Residue replacements in a minibinder against a DUF4265 domain-containing protein

The target is a DUF4265 domain-containing protein from Actinomycetes.

Target sequence: MADQFREHPSKTSRLVNGTLIPLTSALEANETVWFVLPTADGDEQVWEGLLAYRPSDIDRAEVRAIPLFAYDLNYGDEVAVISSDEGALVATDVVTDNGRYTFRVWLEDGDASVMRELVREFGEMGCSIEPYSDRLLGLGCERSAAQAVADALSAGEKAGRFVYETGRQQTR

Starting binder sequence: NLEKVRELKKENEKATTAKELHKVVKKLAEVLFPDKKEQLRFRKLIFHMNGVIENEETFKKFKKEFRKVLKKYEEKFKKQ

Predicted complex (target, then binder):
């Protein structure tokens, strides 16, 4: 395929005493599930590979990574999967929305020290954390914390510290 | 805005840093989309497609891939 594939460089973690520790559920992941991303209209498809847990002999998997590019998909969601001709697992549908929220933080000028500060700030708020680069950070949280996290992100964006977006985009 | 895309092609070729390449991407997003949310979605898609710039090799790869994107939009604007 001439399509673009990219896996995540790190595992979803929680901040514990100043150190990122991978979530136990992220460490349990045993598959990569591929999600097609919307594109304008090109012939090439763009895919995001997410760590997932798949019990044997079923056509479902649970997402065990923070989606950084796909929308309306969150850590812990259950998806239906099929095998491609090459043996890769491809998601076809979200079967269960497990109620978590996803946010993505973008730094215009990529800065590892600023990224470390953001990890500390949102990790101390209880977010799950998935660094992607010195420019892109994934955050996850439970529904009960989503408003507080969104408020902190909105304030940081207004202050010019970064740009953010919410993974949940679905309206009609 | 064929002229704007042609100028960005020149800027892409002259770029020598990751910051400069990402700035060209930002400018193309501004040409293509009036809405800031759509601009960010486009920029993140390019970032995902072209990969993280970590060294000289990945810098050259990003530049080459984005050259293809700029050519695509140049052709699109020529048809009008």
């Amino acid at each position: 395929m001439a399509d673009q594939f990219r896996e995540h460089p790190s595992k979803t973690s929680r901040l514990v005493n100043g150190t990122l520790i991978p979530l136990t559920s992220a460490l349990e992941a045993n598959e990569t599930v591929w999600f097609v991303l919307p594109t304008a209209d090109g012939d090439e498809q763009v895919w995001e590979g997410l760590l997932a847990y798949r019990p044997s002999d079923i056509d479902r998997a649970e997402v065990r990574a923070i989606p950084l590019f796909a929308y309306d998909l969150n850590y812990g969601d259950e998806v239906a999967v099929i095998s491609s001709d090459e043996g890769a697992l491809v998601a076809t549908d979200v079967v269960t929305d497990n109620g978590r929220y996803t946010f993505r933080v973008w730094l215009e000028d990529g800065d590892a020290s600023v990224m470390r500060e953001l990890v500390r700030e949102f990790g101390e708020m209880g977010c799950s954390i998935e660094p992607y680069s010195d420019r892109l950070l994934g955050l996850g949280c439970e529904r009960s914390a989503a408003q507080a996290v969104a408020d902190a992100l909105s304030a940081g964006e207004k202050a010019g510290r970064f740009v953010y977006e919410t993974g949940r985009q679905q309206t009609r | 805005n064929l002229e704007k895309v042609r100028e960005l092609k020149k800027e892409n070729e002259k770029a020598t840093t990751a910051k400069e390449l990402h700035k060209v991407v930002k400018k193309l997003a501004e040409v293509l989309f009036p809405d800031k949310k759509e601009q960010l979605r486009f920029r993140k898609l390019i970032f995902h497609m072209n990969g993280v710039i970590e060294n000289e090799e990945t810098f050259k790869k990003f530049k080459k891939e984005f050259r293809k994107v700029l050519k695509k939009y140049e052709e699109k604007f020529k048809k009008q």

All structures and binding changes here are a computational model's predictions, not measurements.

1. Once R41K + G51R is introduced, the predicted interaction with the target weakens. In the parent sequence, binder R41 on helix 3 lies against target Y71, and the loop residue G51 only grazes target R6. An arginine at 51 could crowd or repel R6, but the design has no reliable modelled pose to test this. Both replacements are dropped.

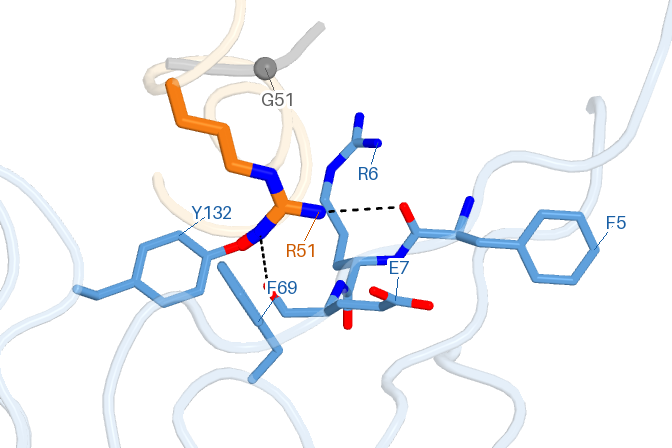
G51R near target F5, R6, E7, F69 and Y132, with the old side chain gray, the new one orange and target residues blue. Throughout, dashed lines are the polar contacts of just the one model drawn; only those that persist from model to model count as bonds in the text.

2. For binding to the target, R41T + K76T is predicted to be harmful. Threonine is probably too short to reproduce the contact of binder R41 with target Y71, and it lacks the charge that pairs K76, on helix 4, with target D41. The model cannot place this design with confidence, and the parent sequence stays.

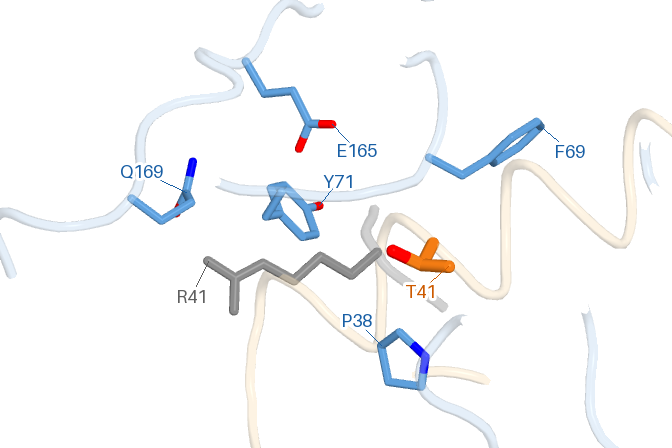
R41T with target P38, F69, Y71, E165 and Q169.

3. Next to the parent sequence, the K26E + V52L design is expected to bind worse. Binder K26 on helix 2 sits at the edge of target E108, so a glutamate would bring like charges together. The loop residue V52 rests on target Y132 and S133. No dependable pose emerges to show which replacement matters, and neither is kept.

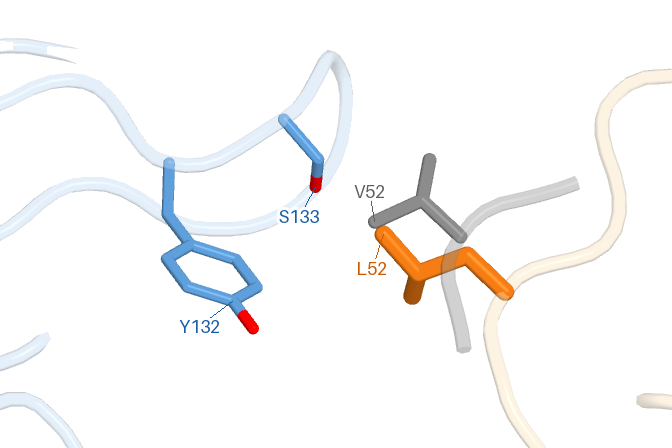
V52L beside target Y132 and S133.

4. Computed binding strength for L40K + R43M is lower than for the parent sequence, which is retained. On helix 3, binder L40 covers target W106 and V163, while R43 forms a salt bridge with target E108. The pair puts a charge against a hydrophobic patch and removes an ion pair. Either could be costly, but the pose is too uncertain to say.

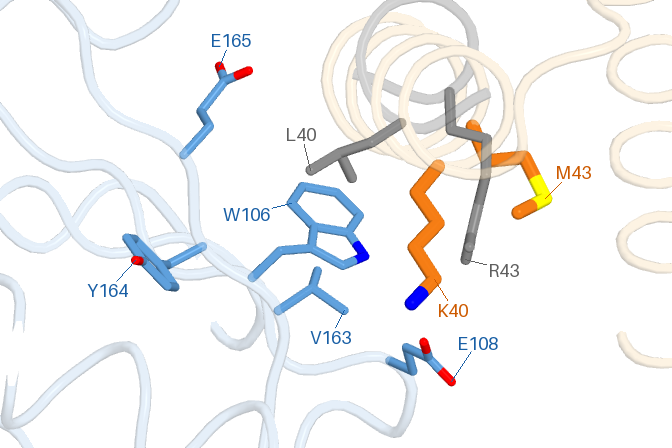
L40K + R43M with target W106, E108, V163, Y164 and E165.

5. The R43H + V52L pair is neutral with respect to predicted affinity. Binder H43 gives up the salt bridge to target E108 and leans on W106 instead, while L52 meets target Y132 and S133 as valine did. Binder R41 gains a hydrogen bond to target Y71, and binder F47 loses contact with W106 and Y132. The parent sequence stays, but its E108 bridge appears dispensable. Since leucine is tolerated here, K26E becomes the likelier cause of the decline in design 3.

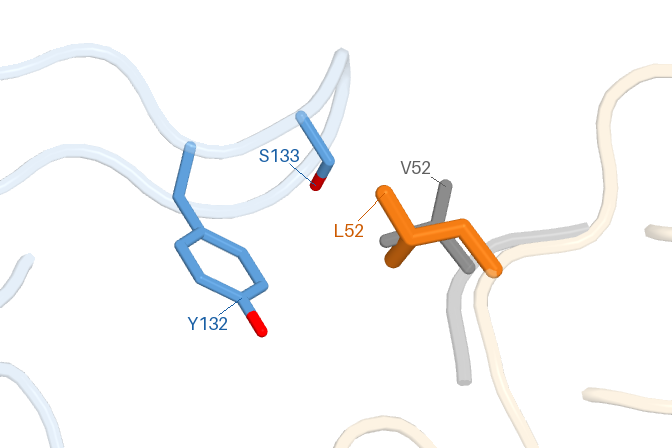
V52L with target Y132 and S133.

6. For K44R + L45Y, the predicted verdict is an impaired binder. Binder K44 on helix 3 has a closely confined site: it hydrogen-bonds to the backbone of target L68, touches F69 and W106, and pairs with E165 near the positive R104. Binder L45 lies on target T39 and V46. Both replacements add bulk and may fit poorly, though no trustworthy pose confirms it. They are discarded.

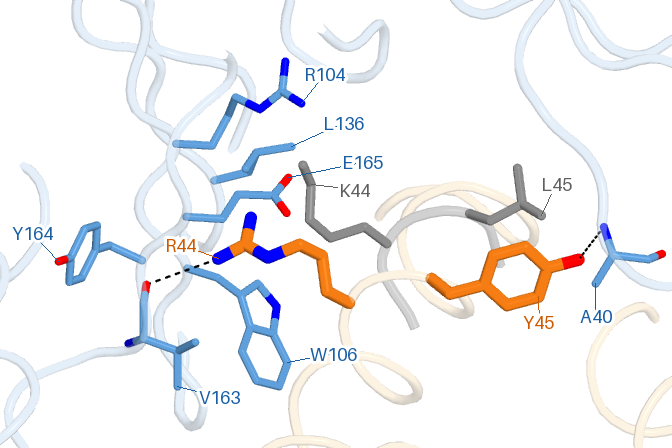
K44R + L45Y with target A40, R104, W106, L136 and E165.

7. With M49F + K76L introduced, the modelled interaction weakens. Binder M49 on helix 3 lies against target Q4 and V46, where a rigid ring may settle less easily than a flexible chain. Leucine at 76 cannot pair with target D41. The placement of this design is unresolved, and the parent sequence is unchanged.

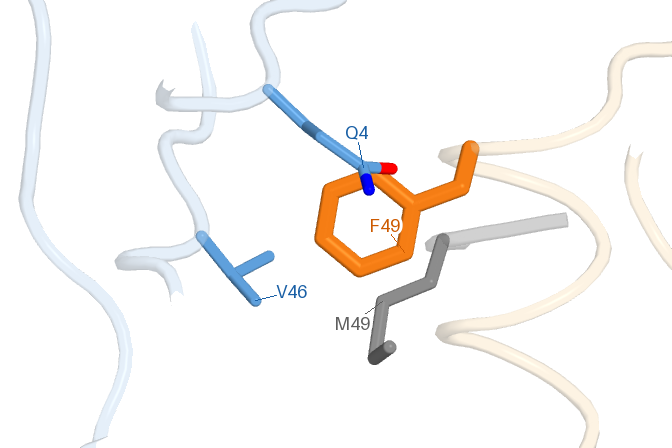
M49F beside target Q4 and V46.

8. For predicted binding, R43I + F47H is highly beneficial. Binder I43 trades the salt bridge with target E108 for nonpolar contact with W106. On the next turn of helix 3, H47 keeps the contacts that phenylalanine made with target W106, Y132, R135 and L136, and adds a hydrogen bond to S133. Histidine plausibly suits this partly polar site because it is both a flat ring and a hydrogen-bonding group. Binder K26 now leans on target E108 and L40 reaches E165, while K44 leaves W106. The credit cannot be divided between the replacements, and both enter the parent sequence.

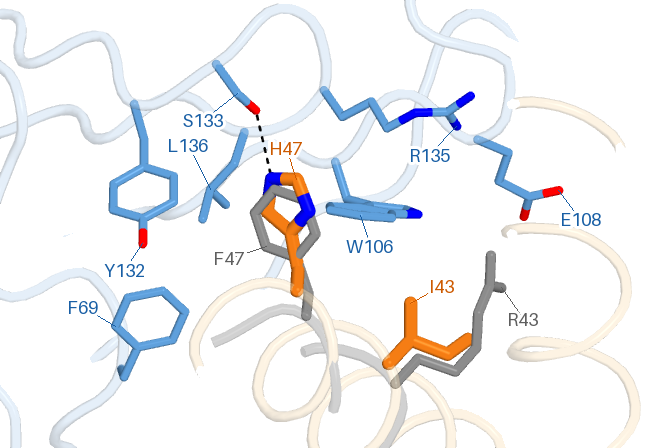
R43I + F47H with target W106, E108, Y132, S133, R135 and L136.

9. Compared with this new parent sequence, the K44R + M49F design is predicted to bind far worse. Binder R44 keeps the salt bridge to target E165 and remains near R104, but exchanges the L68 backbone hydrogen bond and the F69 and L136 contacts for contact with W106. Binder F49 spreads over target Q4, F5, R6 and V46, yet loses the backbone hydrogen bond that M49 makes to R6. Binder H47 also parts from target Y132. The larger side chains seem to disturb the seating of helix 3, and neither is kept.

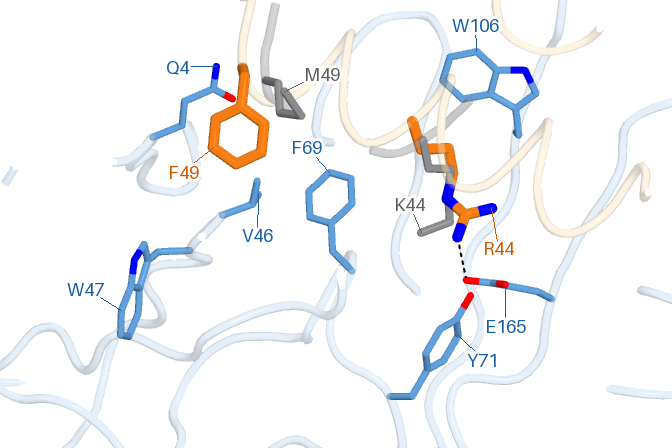
K44R + M49F with target Q4, V46, F69, W106 and E165.

10. Modelled binding strength for F33V + K61D is far below that of the parent sequence, which stays. The binder loop residue F33 touches target A40, and K61 on helix 4 lies near the like-charged target R6. Aspartate might seem a better partner for R6, but it is short and poorly suited to helices, while valine removes much of the bulk at 33. With no credible pose, the contacts leave the loss unexplained.

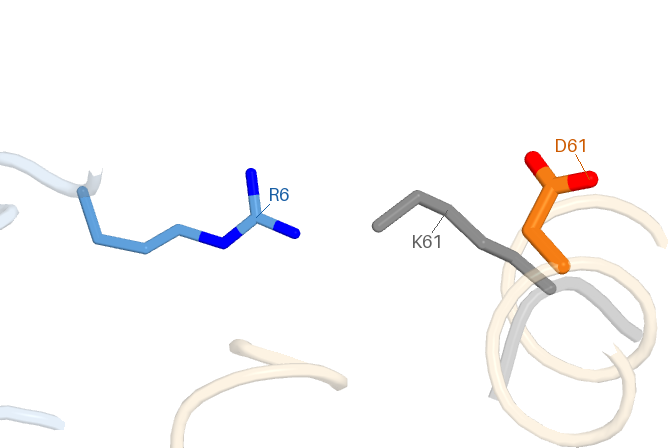
K61D near target R6, with the variant laid onto the earlier design's pose.

11. The F33V + H47L pair greatly reduces predicted affinity and is dropped. Leucine at binder position 47 offers neither a ring for the site around target W106 and Y132 nor a hydrogen bond for S133. The model again finds no convincing placement. Because F33V is shared with design 10, shrinking that residue may contribute to both results.

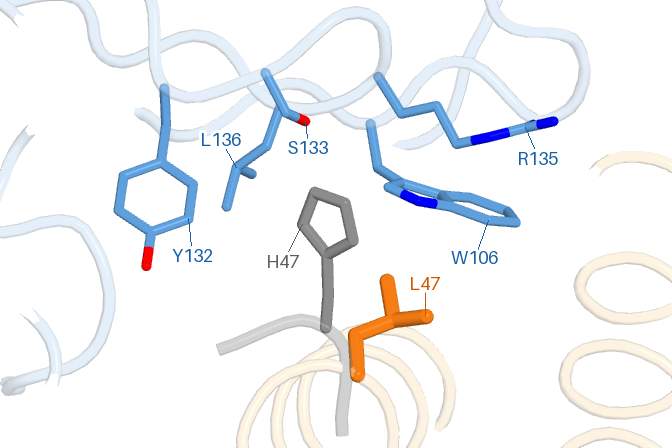
H47L with target W106, Y132, S133, R135 and L136.

12. For K26H + K76Q, the computed verdict is a severely impaired binder. In the parent sequence, binder K26 forms a salt bridge with target E108, and K76 forms one with target D41. H26 only brushes E108, and Q76 has no lasting partner. Removing both positive charges from these acidic sites probably accounts for the decline, so the lysines stay.

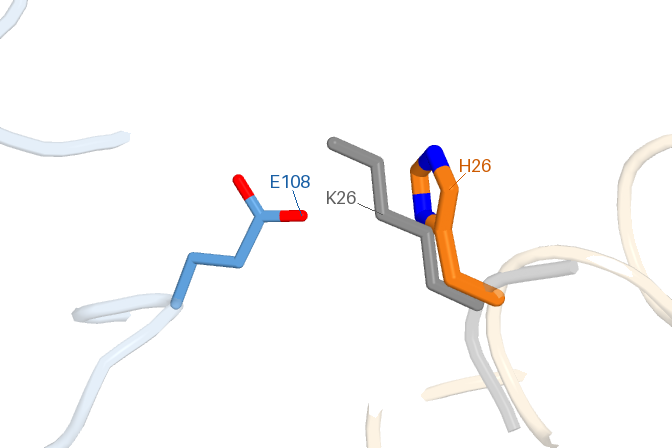
K26H beside target E108.

13. Once H47E + M49V is introduced, the predicted interaction weakens. Binder E47 gains a salt bridge with target R135 and still touches W106, but loses Y132, L136 and the hydrogen bond to S133. Binder V49 preserves the contact with target V46 and the backbone hydrogen bond to R6. Meanwhile, binder K44 loses its bond to the target L68 backbone. The new ion pair apparently cannot make up for the missing ring, and the parent sequence stands.

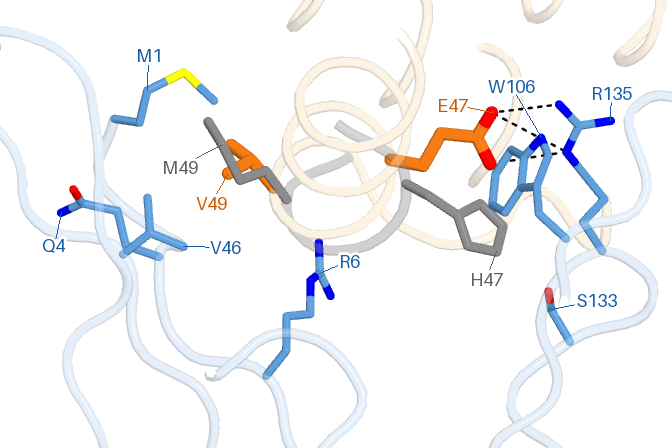
H47E + M49V with target Q4, R6, V46, W106, S133 and R135.

14. For binding to the target, K37Y + R41Y is predicted to make little difference. The binder nevertheless adopts a different pose. At binder position 37 on helix 3, lysine had no stable partner, whereas tyrosine hydrogen-bonds to the backbone of target Q4, F5, R6 and W47 and also touches L37, V46 and F69. Binder Y41 leaves target Y71 for F69, R104, W106 and L136, and hydrogen-bonds to E165. The tyrosines largely take over surfaces that binder K44 and H48 already served, which may explain the lack of gain. They are not adopted.

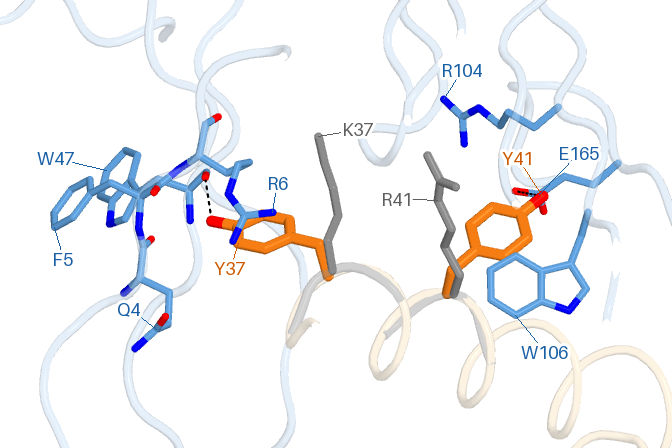
K37Y + R41Y with target Q4, F5, R6, W47, R104, W106 and E165, the old binder laid onto the new pose.

15. Next to the parent sequence, the K44I + H48M design is expected to bind better. Binder I44 keeps contact with target F69 and L136. It gives up the L68 hydrogen bond and the E165 salt bridge, but also takes a positive charge away from R104. Binder M48, also on helix 3, loses hydrogen bonds to target Y132 and the W47 backbone, keeps R6 and F69, and reaches L37 and V46. Nonpolar side chains may suit this region because they cost less to strip of water. Binder L40 gains target Y164, while K76 loses its bridge to D41, so that bridge is not indispensable. Both replacements join the parent sequence.

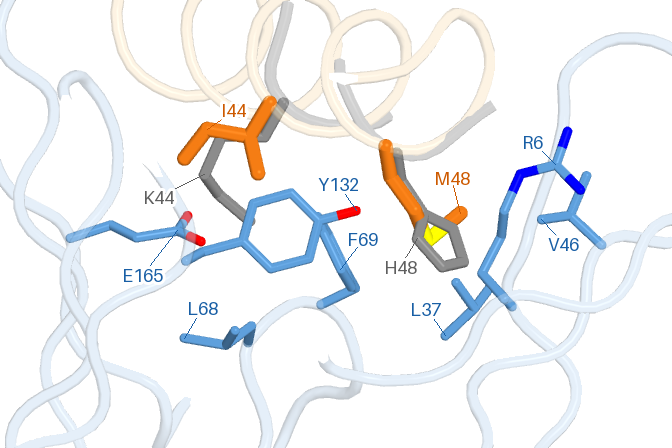
K44I + H48M with target R6, L37, V46, L68, F69, Y132 and E165.

16. Predicted binding strength for H47M + M49T is much lower than for the parent sequence, which is retained. Methionine at binder position 47 lacks the ring and is unlikely to reproduce the hydrogen bond to target S133. Threonine at 49 offers less nonpolar surface to target V46. No firm pose is available, but the result matches the other designs that remove H47.

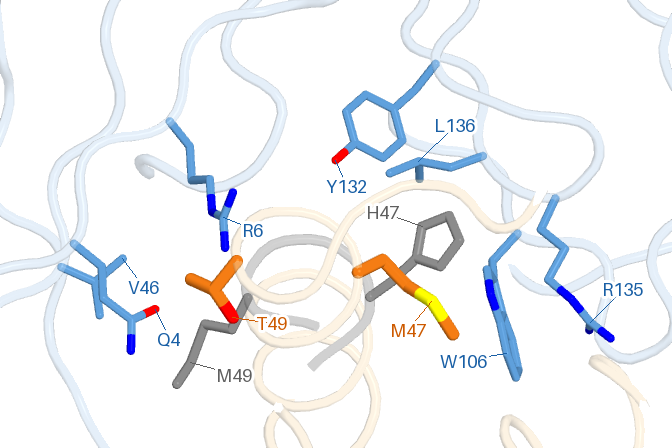
H47M + M49T with target Q4, R6, V46, W106, Y132, R135 and L136.

17. The M49K + V52P pair enhances predicted affinity. Binder K49 loses the backbone hydrogen bond to target R6, but keeps V46, touches F5 and forms salt bridges with D3 and E44. Lysine plausibly fits because its long carbon chain covers nonpolar surface while its tip reaches the acids. Binder P52 keeps target S133, releases Y132 and may stiffen the loop. Elsewhere, binder R41 gains a hydrogen bond to the target F69 backbone and F33 touches A40, while M48 leaves R6 and L37. Both replacements are kept, their separate effects unknown.

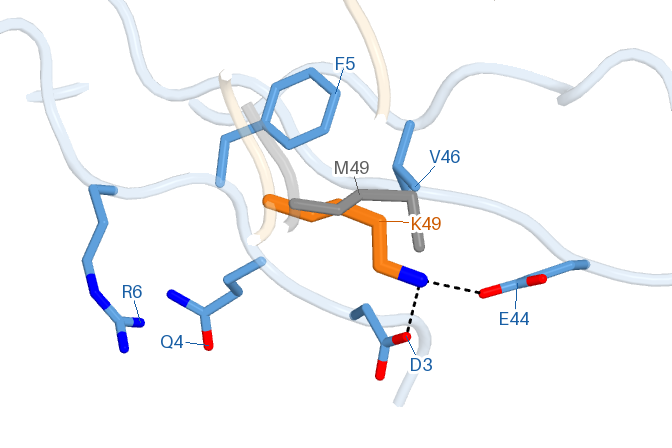
M49K with target D3, Q4, F5, R6, E44 and V46.

Design 17 is the best overall. It carries R43I + K44I + F47H + H48M + M49K + V52P, has a confidently modelled interface and is predicted to bind far better than the starting binder.

Final binder sequence: NLEKVRELKKENEKATTAKELHKVVKKLAEVLFPDKKEQLRFIILIHMKNGPIENEETFKKFKKEFRKVLKKYEEKFKKQ

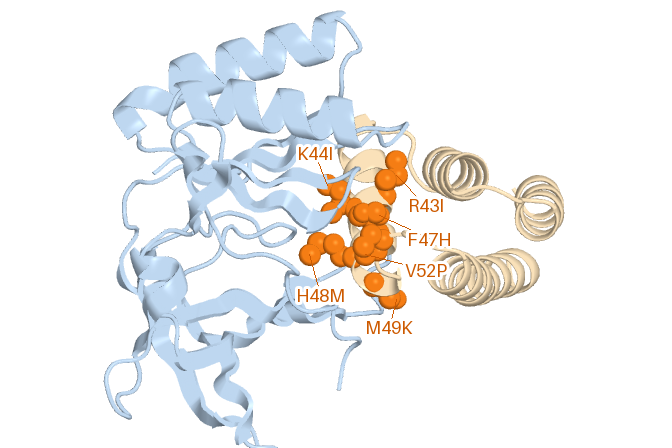
The final complex, with the target pale blue, the binder pale orange and the side chains that differ from the start as orange spheres.

The predictions favor a largely nonpolar face on binder helix 3. L40 and I43 cover target W106, I44 meets L136, L45 lies on F5, T39 and F69, and M48 contacts F5, L68, Y132 and L136. Within this face, they favor histidine at 47, a ring that fits among target W106, Y132, R135 and L136 and can hydrogen-bond to S133.

Around the edge, they favor long positive side chains facing the target's acids: binder K26 at E108, K49 at D3 and E44, and K72 and K76 at D41 and its acidic neighbors. Binder R41 adds contact with target F69 and Y71, F33 touches A40, and proline is accommodated at 52.

The modelled results argue against arginine at binder position 44, phenylalanine at 49, valine at 33, removing the charge at 26, and leucine, methionine or glutamate at 47. Lysine at 40 is also suspect. Every replacement was tried in a pair, so these single-position preferences remain inferences.